# Substitutions in an antibody Fv directed at SdhE

The target was the FAD assembly factor SdhE from a Gammaproteobacteria bacterium.

Target sequence (residues cited without a prefix): MSEISRLRWRCRRGMKELDMAMLTYLDNAYEAAADEEKEAFKSLLDYQEPELYGLIAGTIVAGDEPINKVIQYIRANLKPIP

Starting Fv (heavy chain H:, light chain L:, each numbered sequentially): VH: EVQLVESGGGLIQPGGSLRLSCAASGLTFRSYTMSWVRQAPGKGLEWVSVIWDDGQIYYADSVKGRFTISRDNSKNTLYLQMNSLRAEDTAVYYCARSQRGLHSWGQGTLVTVSS VL: DIQMTQSPSSLSASVGDRVTITCQASQDVVAFYNWYQQKPGKAPKLLIYDKPHLQTGVPSRFSGSGSGTDFTFTISSLQPEDIATYYCQQENEEHSTFGQGTRLEIK

Structure prediction before any mutation:
Amino acid sequence: MSEISRLRWRCRRGMKELDMAMLTYLDNAYEAAADEEKEAFKSLLDYQEPELYGLIAGTIVAGDEPINKVIQYIRANLKPIP
Amino acid sequence: EVQLVESGGGLIQPGGSLRLSCAASGLTFRSYTMSWVRQAPGKGLEWVSVIWDDGQIYYADSVKGRFTISRDNSKNTLYLQMNSLRAEDTAVYYCARSQRGLHSWGQGTLVTVSS
Amino acid sequence: DIQMTQSPSSLSASVGDRVTITCQASQDVVAFYNWYQQKPGKAPKLLIYDKPHLQTGVPSRFSGSGSGTDFTFTISSLQPEDIATYYCQQENEEHSTFGQGTRLEIK
């Protein structure tokens, strides 16, 4: 199985808002991203849902610059969360 | 607090039909993937079906073609339509909220399929 | 379909013992692997999800590990309240499968 297919499955968290957020990055930014940013995205897939949701919504700020870069991309390209 | 309450279980003859409901509260229902899991008396857990947050639906082979999962987001309710029931469908049926694991479960509703 | 073979089917141990339960998947597929505790007359309770992650409120004596097709659930120091049946689960997009369960008793 390919790396992209594995990552795509791991984006399916069972909550629409998180699924859309993570797939937005995977589908549009991941392949062109620097290695450090790719590793940051993979680490975000291991986050627990409340923390990940806080990062996407902007109520939590990560201390790690590559993670913040991923989150900034997602937030800039995400449809408004209803 | 997330609460899931199943209903609609009962005694039915083989070949019959039954519709289960799962009323949900304490969550934004439309955002979540939902699953049905069953447990025959004295036996283990068996996954039955899932409806994903994007509307994709999958079934266990044992129920495919006979059971239909659906949801009504305006009523915060998950459904399981069970047709062509067999004795081996006898079980307690649970609904559950899925988010990498089954985090919230209802109390279950008993379906008994017997002559 | 993927099968999850869980062993042992039953287990008796003393308070304080390390308890290990294993599950083997019939195929190495991309999936989430979870562990549940079920006490008589109650719905199952999620303990471990996506295999190392401990659900909120679950004591740290519970842990999960594994890779490929082999997965392990451990109770580092068994407590009296851990009497239950334990289930592993493989969860992927199109299907989910539970192990057969392990009934755990205290000597």

All structures and outcomes described here are computed predictions, not verified by measurement.

## Trial 1: H:R100->L

H:R100->L was tried in CDR-H3, and predicted binding dropped. Although close to the positive R10 and R13, the arginine had rested against R13, formed a salt bridge with E49 and hydrogen-bonded to the backbones of L45 and Y47. Leucine cannot make those polar bonds, a plausible cost, but the variant could not be placed reliably. The starting design remained the reference.

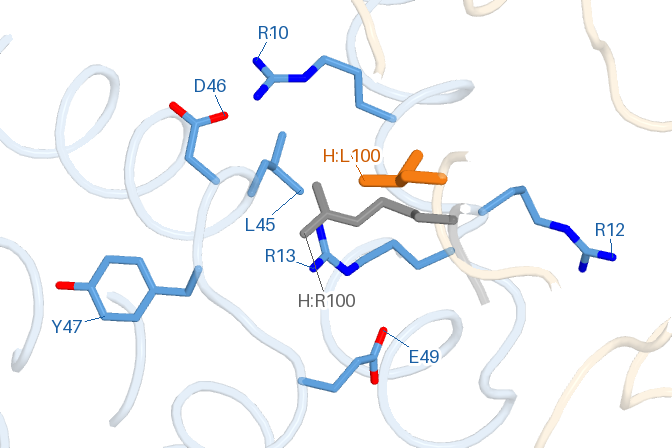
H:R100->L is shown with the old side chain gray, the new one orange, and target residues including R13, L45, Y47 and E49 blue. Here and below, any dashes link polar atoms that lie close in one sampled model; the text follows the consensus of the predictions, so the two can differ.

## Trial 2: H:S31->D and H:D53->T

When H:S31->D and H:D53->T were modeled together, the complex was destabilized, and both were discarded. H:S31 in CDR-H1 had hydrogen-bonded to E17, while H:D53 in CDR-H2 had paired with R12 and bonded to the backbones of M15 and K16. No dependable structure emerged. Repulsion from E17, loss of the H:D53 carboxylate, or both may have been responsible.

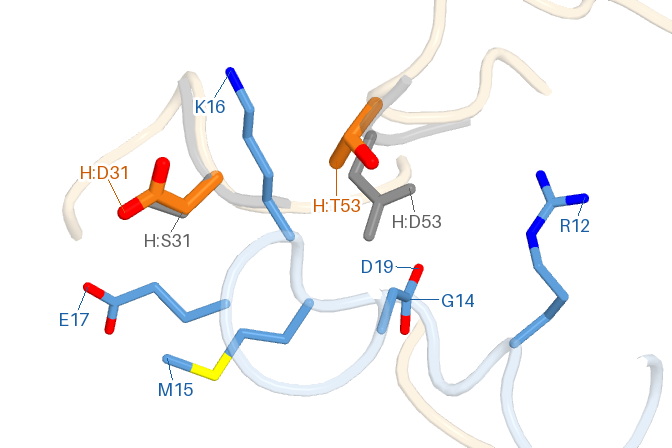
H:S31->D and H:D53->T are shown beside target R12, M15, K16 and E17.

## Trial 3: H:D54->N and L:H53->Y

With H:D54->N and L:H53->Y, predicted binding came out weaker than for the reference, which was retained. The first substitution removed a CDR-H2 charge that had paired with R12; the second enlarged a CDR-L2 ring that had lain against D46. The new contacts were uncertain, and neither change could be blamed alone.

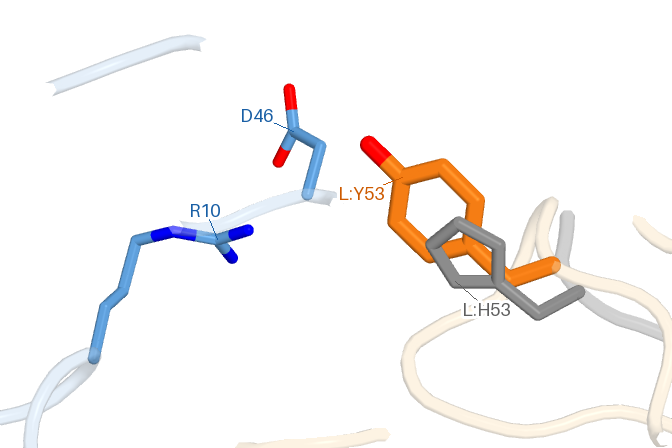
L:H53->Y is shown with target R10 and D46.

## Trial 4: H:R100->S and L:V29->K

In the model, H:R100->S with L:V29->K left the binder about as sticky as before. Serine gave up the arginine's bonds and only grazed R13, and the salt bridge from H:D53 to R12 also disappeared. In CDR-L1, however, the new lysine lay against M1, L:D28 formed a salt bridge with R6, and both L:D28 and L:V30 gained backbone hydrogen bonds with R6. These gains may have offset the losses. The pair was not adopted.

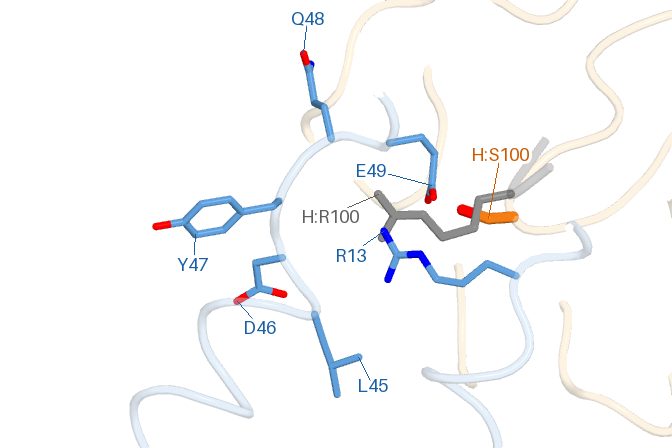
H:R100->S is shown near target R13, L45, Y47 and E49.

## Trial 5: L:N92->D

L:N92->D was tried in CDR-L3, and modeled binding held roughly steady. Asparagine had packed against W9, whereas aspartate only brushed it, and H:D53 again lost its salt bridge to R12. The similar size and polarity of the two side chains may explain the tolerance. The reference stood.

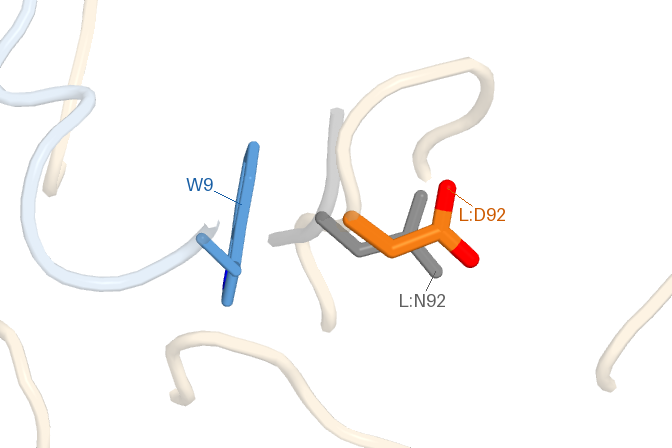
L:N92->D is shown beside target W9.

## Trial 6: H:D54->N and L:E91->V

When H:D54->N and L:E91->V were modeled, the complex was stabilized, and this design became the reference. R12 lost its salt bridges to H:D53 and H:D54 but gained a hydrogen bond from H:Q56 and packing from L:E93. In CDR-L3, valine made as little contact with W9 as glutamate had.

H:D54->N had also been part of the unfavorable trial 3, so its partner substitution evidently mattered. Removing a glutamate with no charged partner on the target may have lowered the cost of shedding water, although the contacts did not establish this.

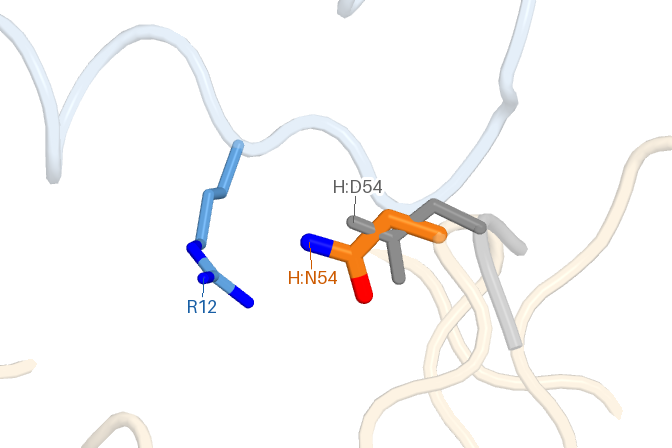
H:D54->N is shown beside target R12.

## Trial 7: H:W52->D

With H:W52->D, predicted binding came out far weaker than for the reference, so tryptophan stayed. Its broad ring in CDR-H2 had packed against W9. A small, charged aspartate probably could not replace that nonpolar surface, and the model found no convincing arrangement for the variant.

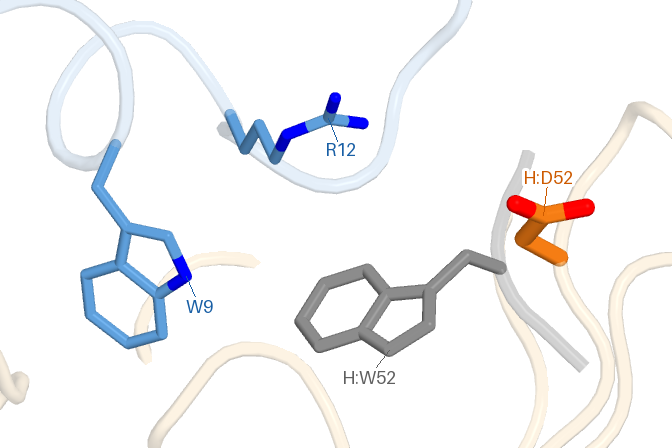
H:W52->D is shown with target W9 and R12.

## Trial 8: H:S31->D and L:V91->F

H:S31->D with L:V91->F rendered the binder less sticky in the model, and neither was kept. Aspartate preserved the backbone-to-backbone bond with K16 but replaced serine's hydrogen bond to E17 with a close approach of two negative charges. Phenylalanine, despite its bulk, still scarcely reached W9, and L:Y49 lost a hydrogen bond to Q48. Repulsion from E17 would fit both this result and trial 2, though neither isolated it.

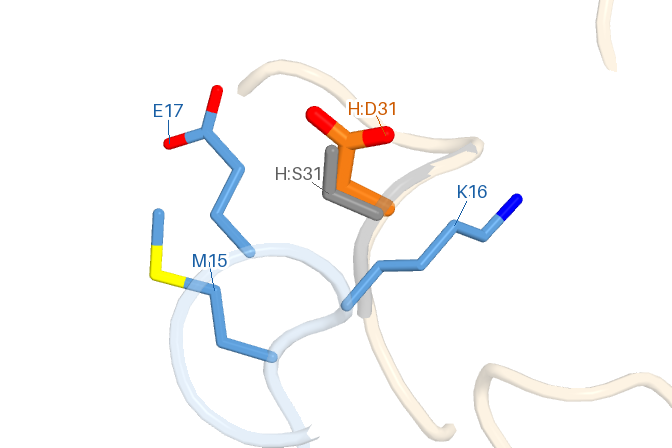
H:S31->D is shown with target M15, K16 and E17.

## Trial 9: L:Y49->W

The framework substitution L:Y49->W was tried, and computed binding stayed about level. Tryptophan kept tyrosine's packing against Q48 but not its hydrogen bond, while L:L54 gained a backbone hydrogen bond with Q48. H:R100 exchanged its bonds to E49 and the Y47 backbone for one to the R10 backbone. The exchanges apparently balanced, and the reference was unchanged.

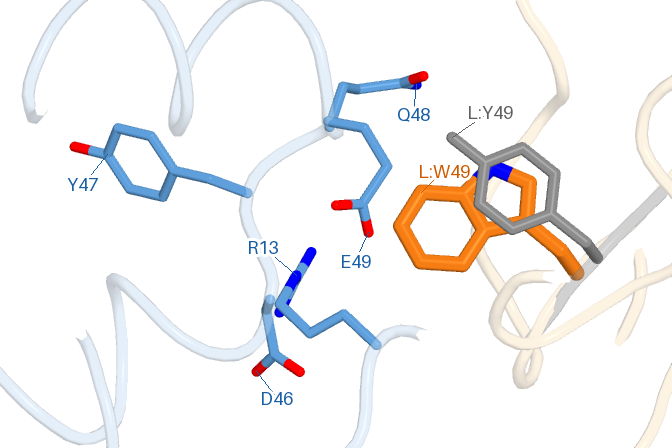
L:Y49->W is shown near target Y47, Q48 and E49.

## Trial 10: H:S31->G and H:Y32->L

When H:S31->G and H:Y32->L were modeled, the complex was greatly destabilized, and the pair was dropped. Glycine removed the hydroxyl available to E17, and leucine replaced the aromatic ring that had rested on M15. Glycine may also have loosened CDR-H1 where its backbone met that of K16. Without a trustworthy structure or single substitutions, these effects could not be separated.

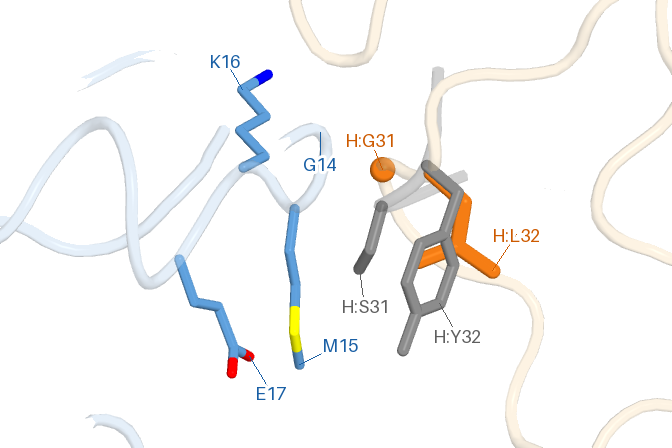
H:S31->G and H:Y32->L are shown along target G14, M15, K16 and E17.

## Trial 11: H:D53->I and L:Y49->F

With H:D53->I and L:Y49->F, modeled binding came out far weaker, and the reference was retained. Aspartate had hydrogen-bonded to the backbones of M15 and K16, and tyrosine to Q48. Neither new side chain can form such bonds, and the variant's placement was unresolved. Since trial 9 had tolerated losing the tyrosine hydroxyl, isoleucine was the likelier, but unproven, cause.

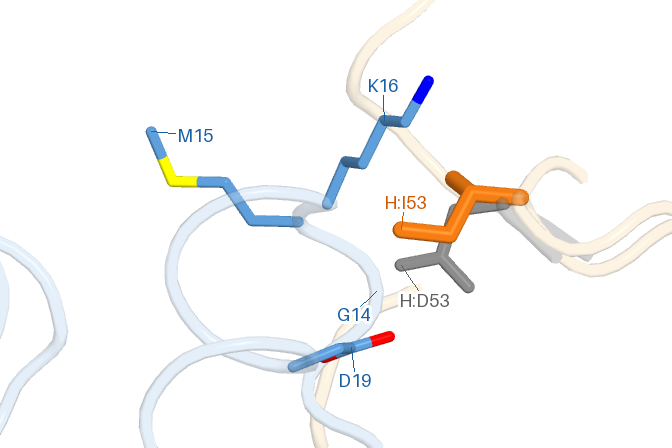
H:D53->I is shown with target G14, M15, K16 and D19.

## Trial 12: H:N54->L and L:Y49->H

H:N54->L with L:Y49->H made the binder stickier in the model, and both entered the reference. Where asparagine had only skimmed R12, leucine packed against R12, K16 and M20. The long carbon stems of arginine and lysine, together with methionine, can offer a nonpolar patch even in a charged region.

Histidine kept no stable target contact, H:D53 lost its bond to the M15 backbone, and H:R100 rearranged as in trial 9. The leucine packing was thus the most evident gain, although it was not tested alone.

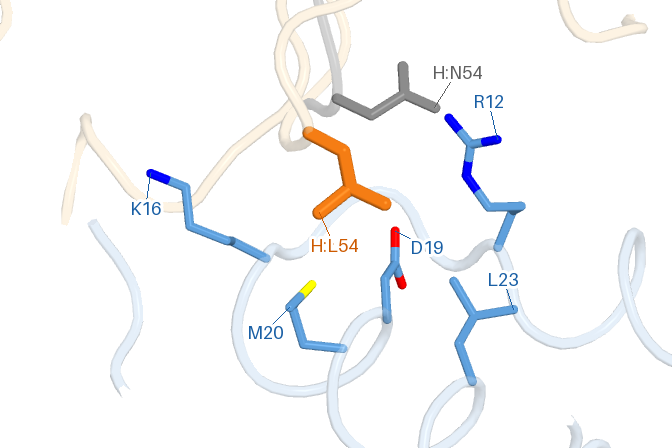
H:N54->L is shown near target R12, K16 and M20.

## Trial 13: L:F32->R

L:F32->R was tried in CDR-L1; predicted binding rose, and the variant became the reference. Arginine preserved phenylalanine's packing against W9 and added hydrogen bonds to the backbones of W9 and R12. It probably suited the site because its stem could lie along the ring while its tip reached carbonyl oxygens. Meanwhile, H:R100 regained its salt bridge with E49 and no longer sat close to the charge of R10, but lost its bonds to the R10 and L45 backbones.

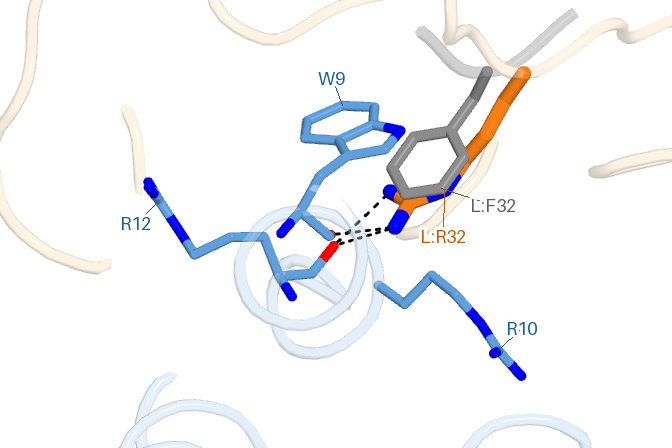
L:F32->R is shown with target W9, R10 and R12.

## Trial 14: L:H53->K and L:N92->A

When L:H53->K and L:N92->A were modeled, the complex was strongly destabilized, and neither was retained. In this reference, histidine had both touched and hydrogen-bonded to Q48; lysine kept only the packing. Alanine gained a backbone hydrogen bond with W9, which asparagine had merely grazed, and L:K51 gained a salt bridge to D46. These contacts did not explain so large a decline.

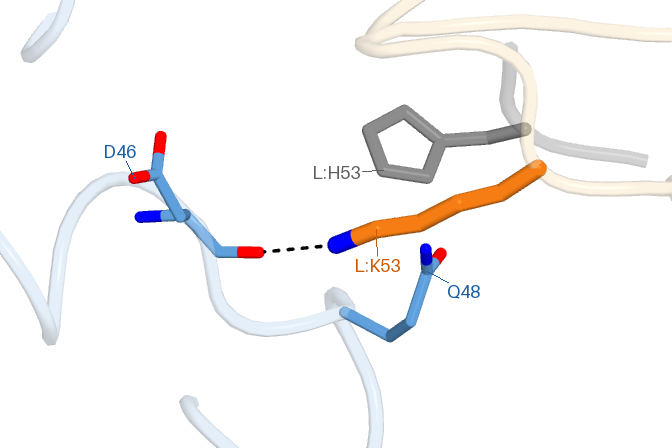
L:H53->K is shown with target D46 and Q48.

## Trial 15: L:N92->A

With L:N92->A alone, predicted binding came out far weaker than for the reference, so asparagine stayed. Alanine and L:V91 gained backbone hydrogen bonds with W9, but R12 lost its contacts with H:L54 and H:Q56, and M1 its packing with L:V30. Alanine could therefore have sufficed for the decline in trial 14. Given the earlier tolerance of aspartate, a polar side chain of that size may support the loop's shape or the binder's orientation.

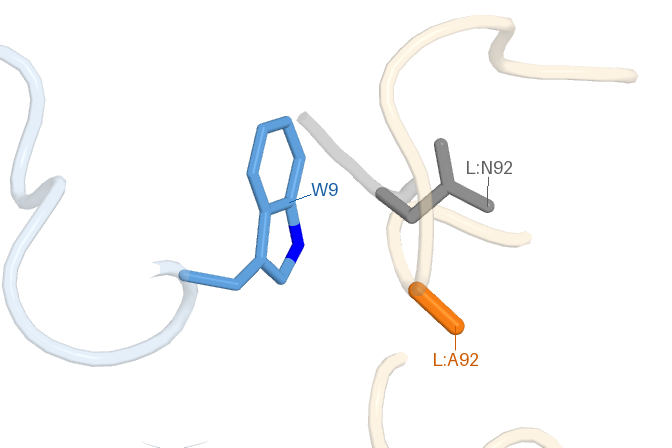
L:N92->A is shown beside target W9, with the old binder laid onto the new pose.

## Trial 16: H:D53->T

H:D53->T rendered the binder much less sticky in the model and was not kept. Despite lying near the negative D19, aspartate had fitted against G14, M15 and K16 and hydrogen-bonded to the K16 backbone. The threonine variant had no reliable binding geometry. Together with trials 2 and 11, this suggested that a neutral, branched side chain could not stand in for the carboxylate.

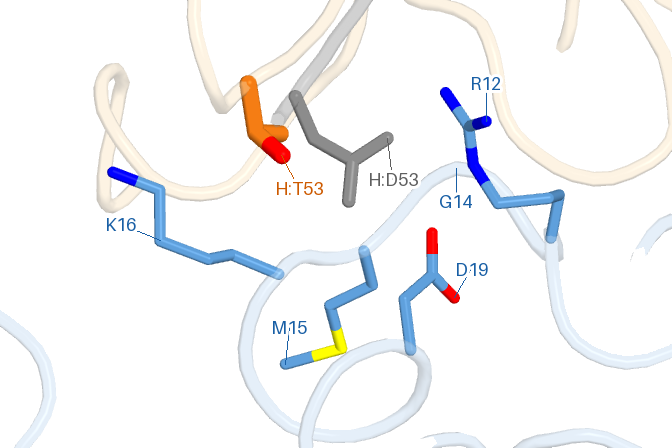
H:D53->T is shown near target G14, M15, K16 and D19, with the variant laid onto the earlier design's pose.

## The resulting design

The best design was that of trial 13, which differed from the start by H:D54->L, L:F32->R, L:Y49->H and L:E91->V. Its predicted binding was far better than that of the starting Fv, with moderate confidence in the modeled interface.

Final sequence: VH: EVQLVESGGGLIQPGGSLRLSCAASGLTFRSYTMSWVRQAPGKGLEWVSVIWDLGQIYYADSVKGRFTISRDNSKNTLYLQMNSLRAEDTAVYYCARSQRGLHSWGQGTLVTVSS VL: DIQMTQSPSSLSASVGDRVTITCQASQDVVARYNWYQQKPGKAPKLLIHDKPHLQTGVPSRFSGSGSGTDFTFTISSLQPEDIATYYCQQVNEEHSTFGQGTRLEIK

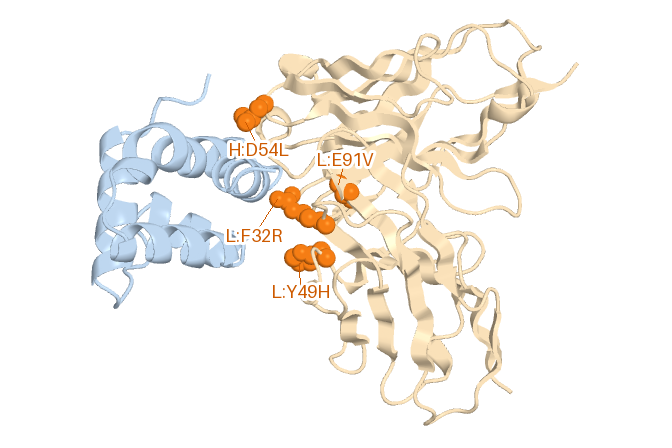
The final complex is shown with the target pale blue, the binder pale orange, and the side chains that differ from the start as orange spheres.

## What the predictions favored

Along the target segment from G14 to E17, the predictions favored close polar pairing: backbone bonds from H:S31 and H:T33, a serine hydroxyl toward E17, and above all aspartate at H:53, with the ring of H:Y32 against M15. Around W9, they favored tryptophan at H:52 and an arginine at L:32 that both packed and bonded to backbone. Leucine at H:54 suited the patch formed by R12, K16 and M20, while H:Q56 and L:E93 gave R12 polar partners. That leucine, L:V91 and L:H49 were supported only as members of paired substitutions.

The predictions argued against aspartate at H:52, threonine at H:53 and leucine in place of H:R100, the partner of E49. Paired trials also cast doubt on isoleucine at H:53, an acid facing E17, and trimming H:S31 and H:Y32 together. At L:92 they favored asparagine or aspartate and strongly disfavored alanine, even though the side chain there made little contact with the target.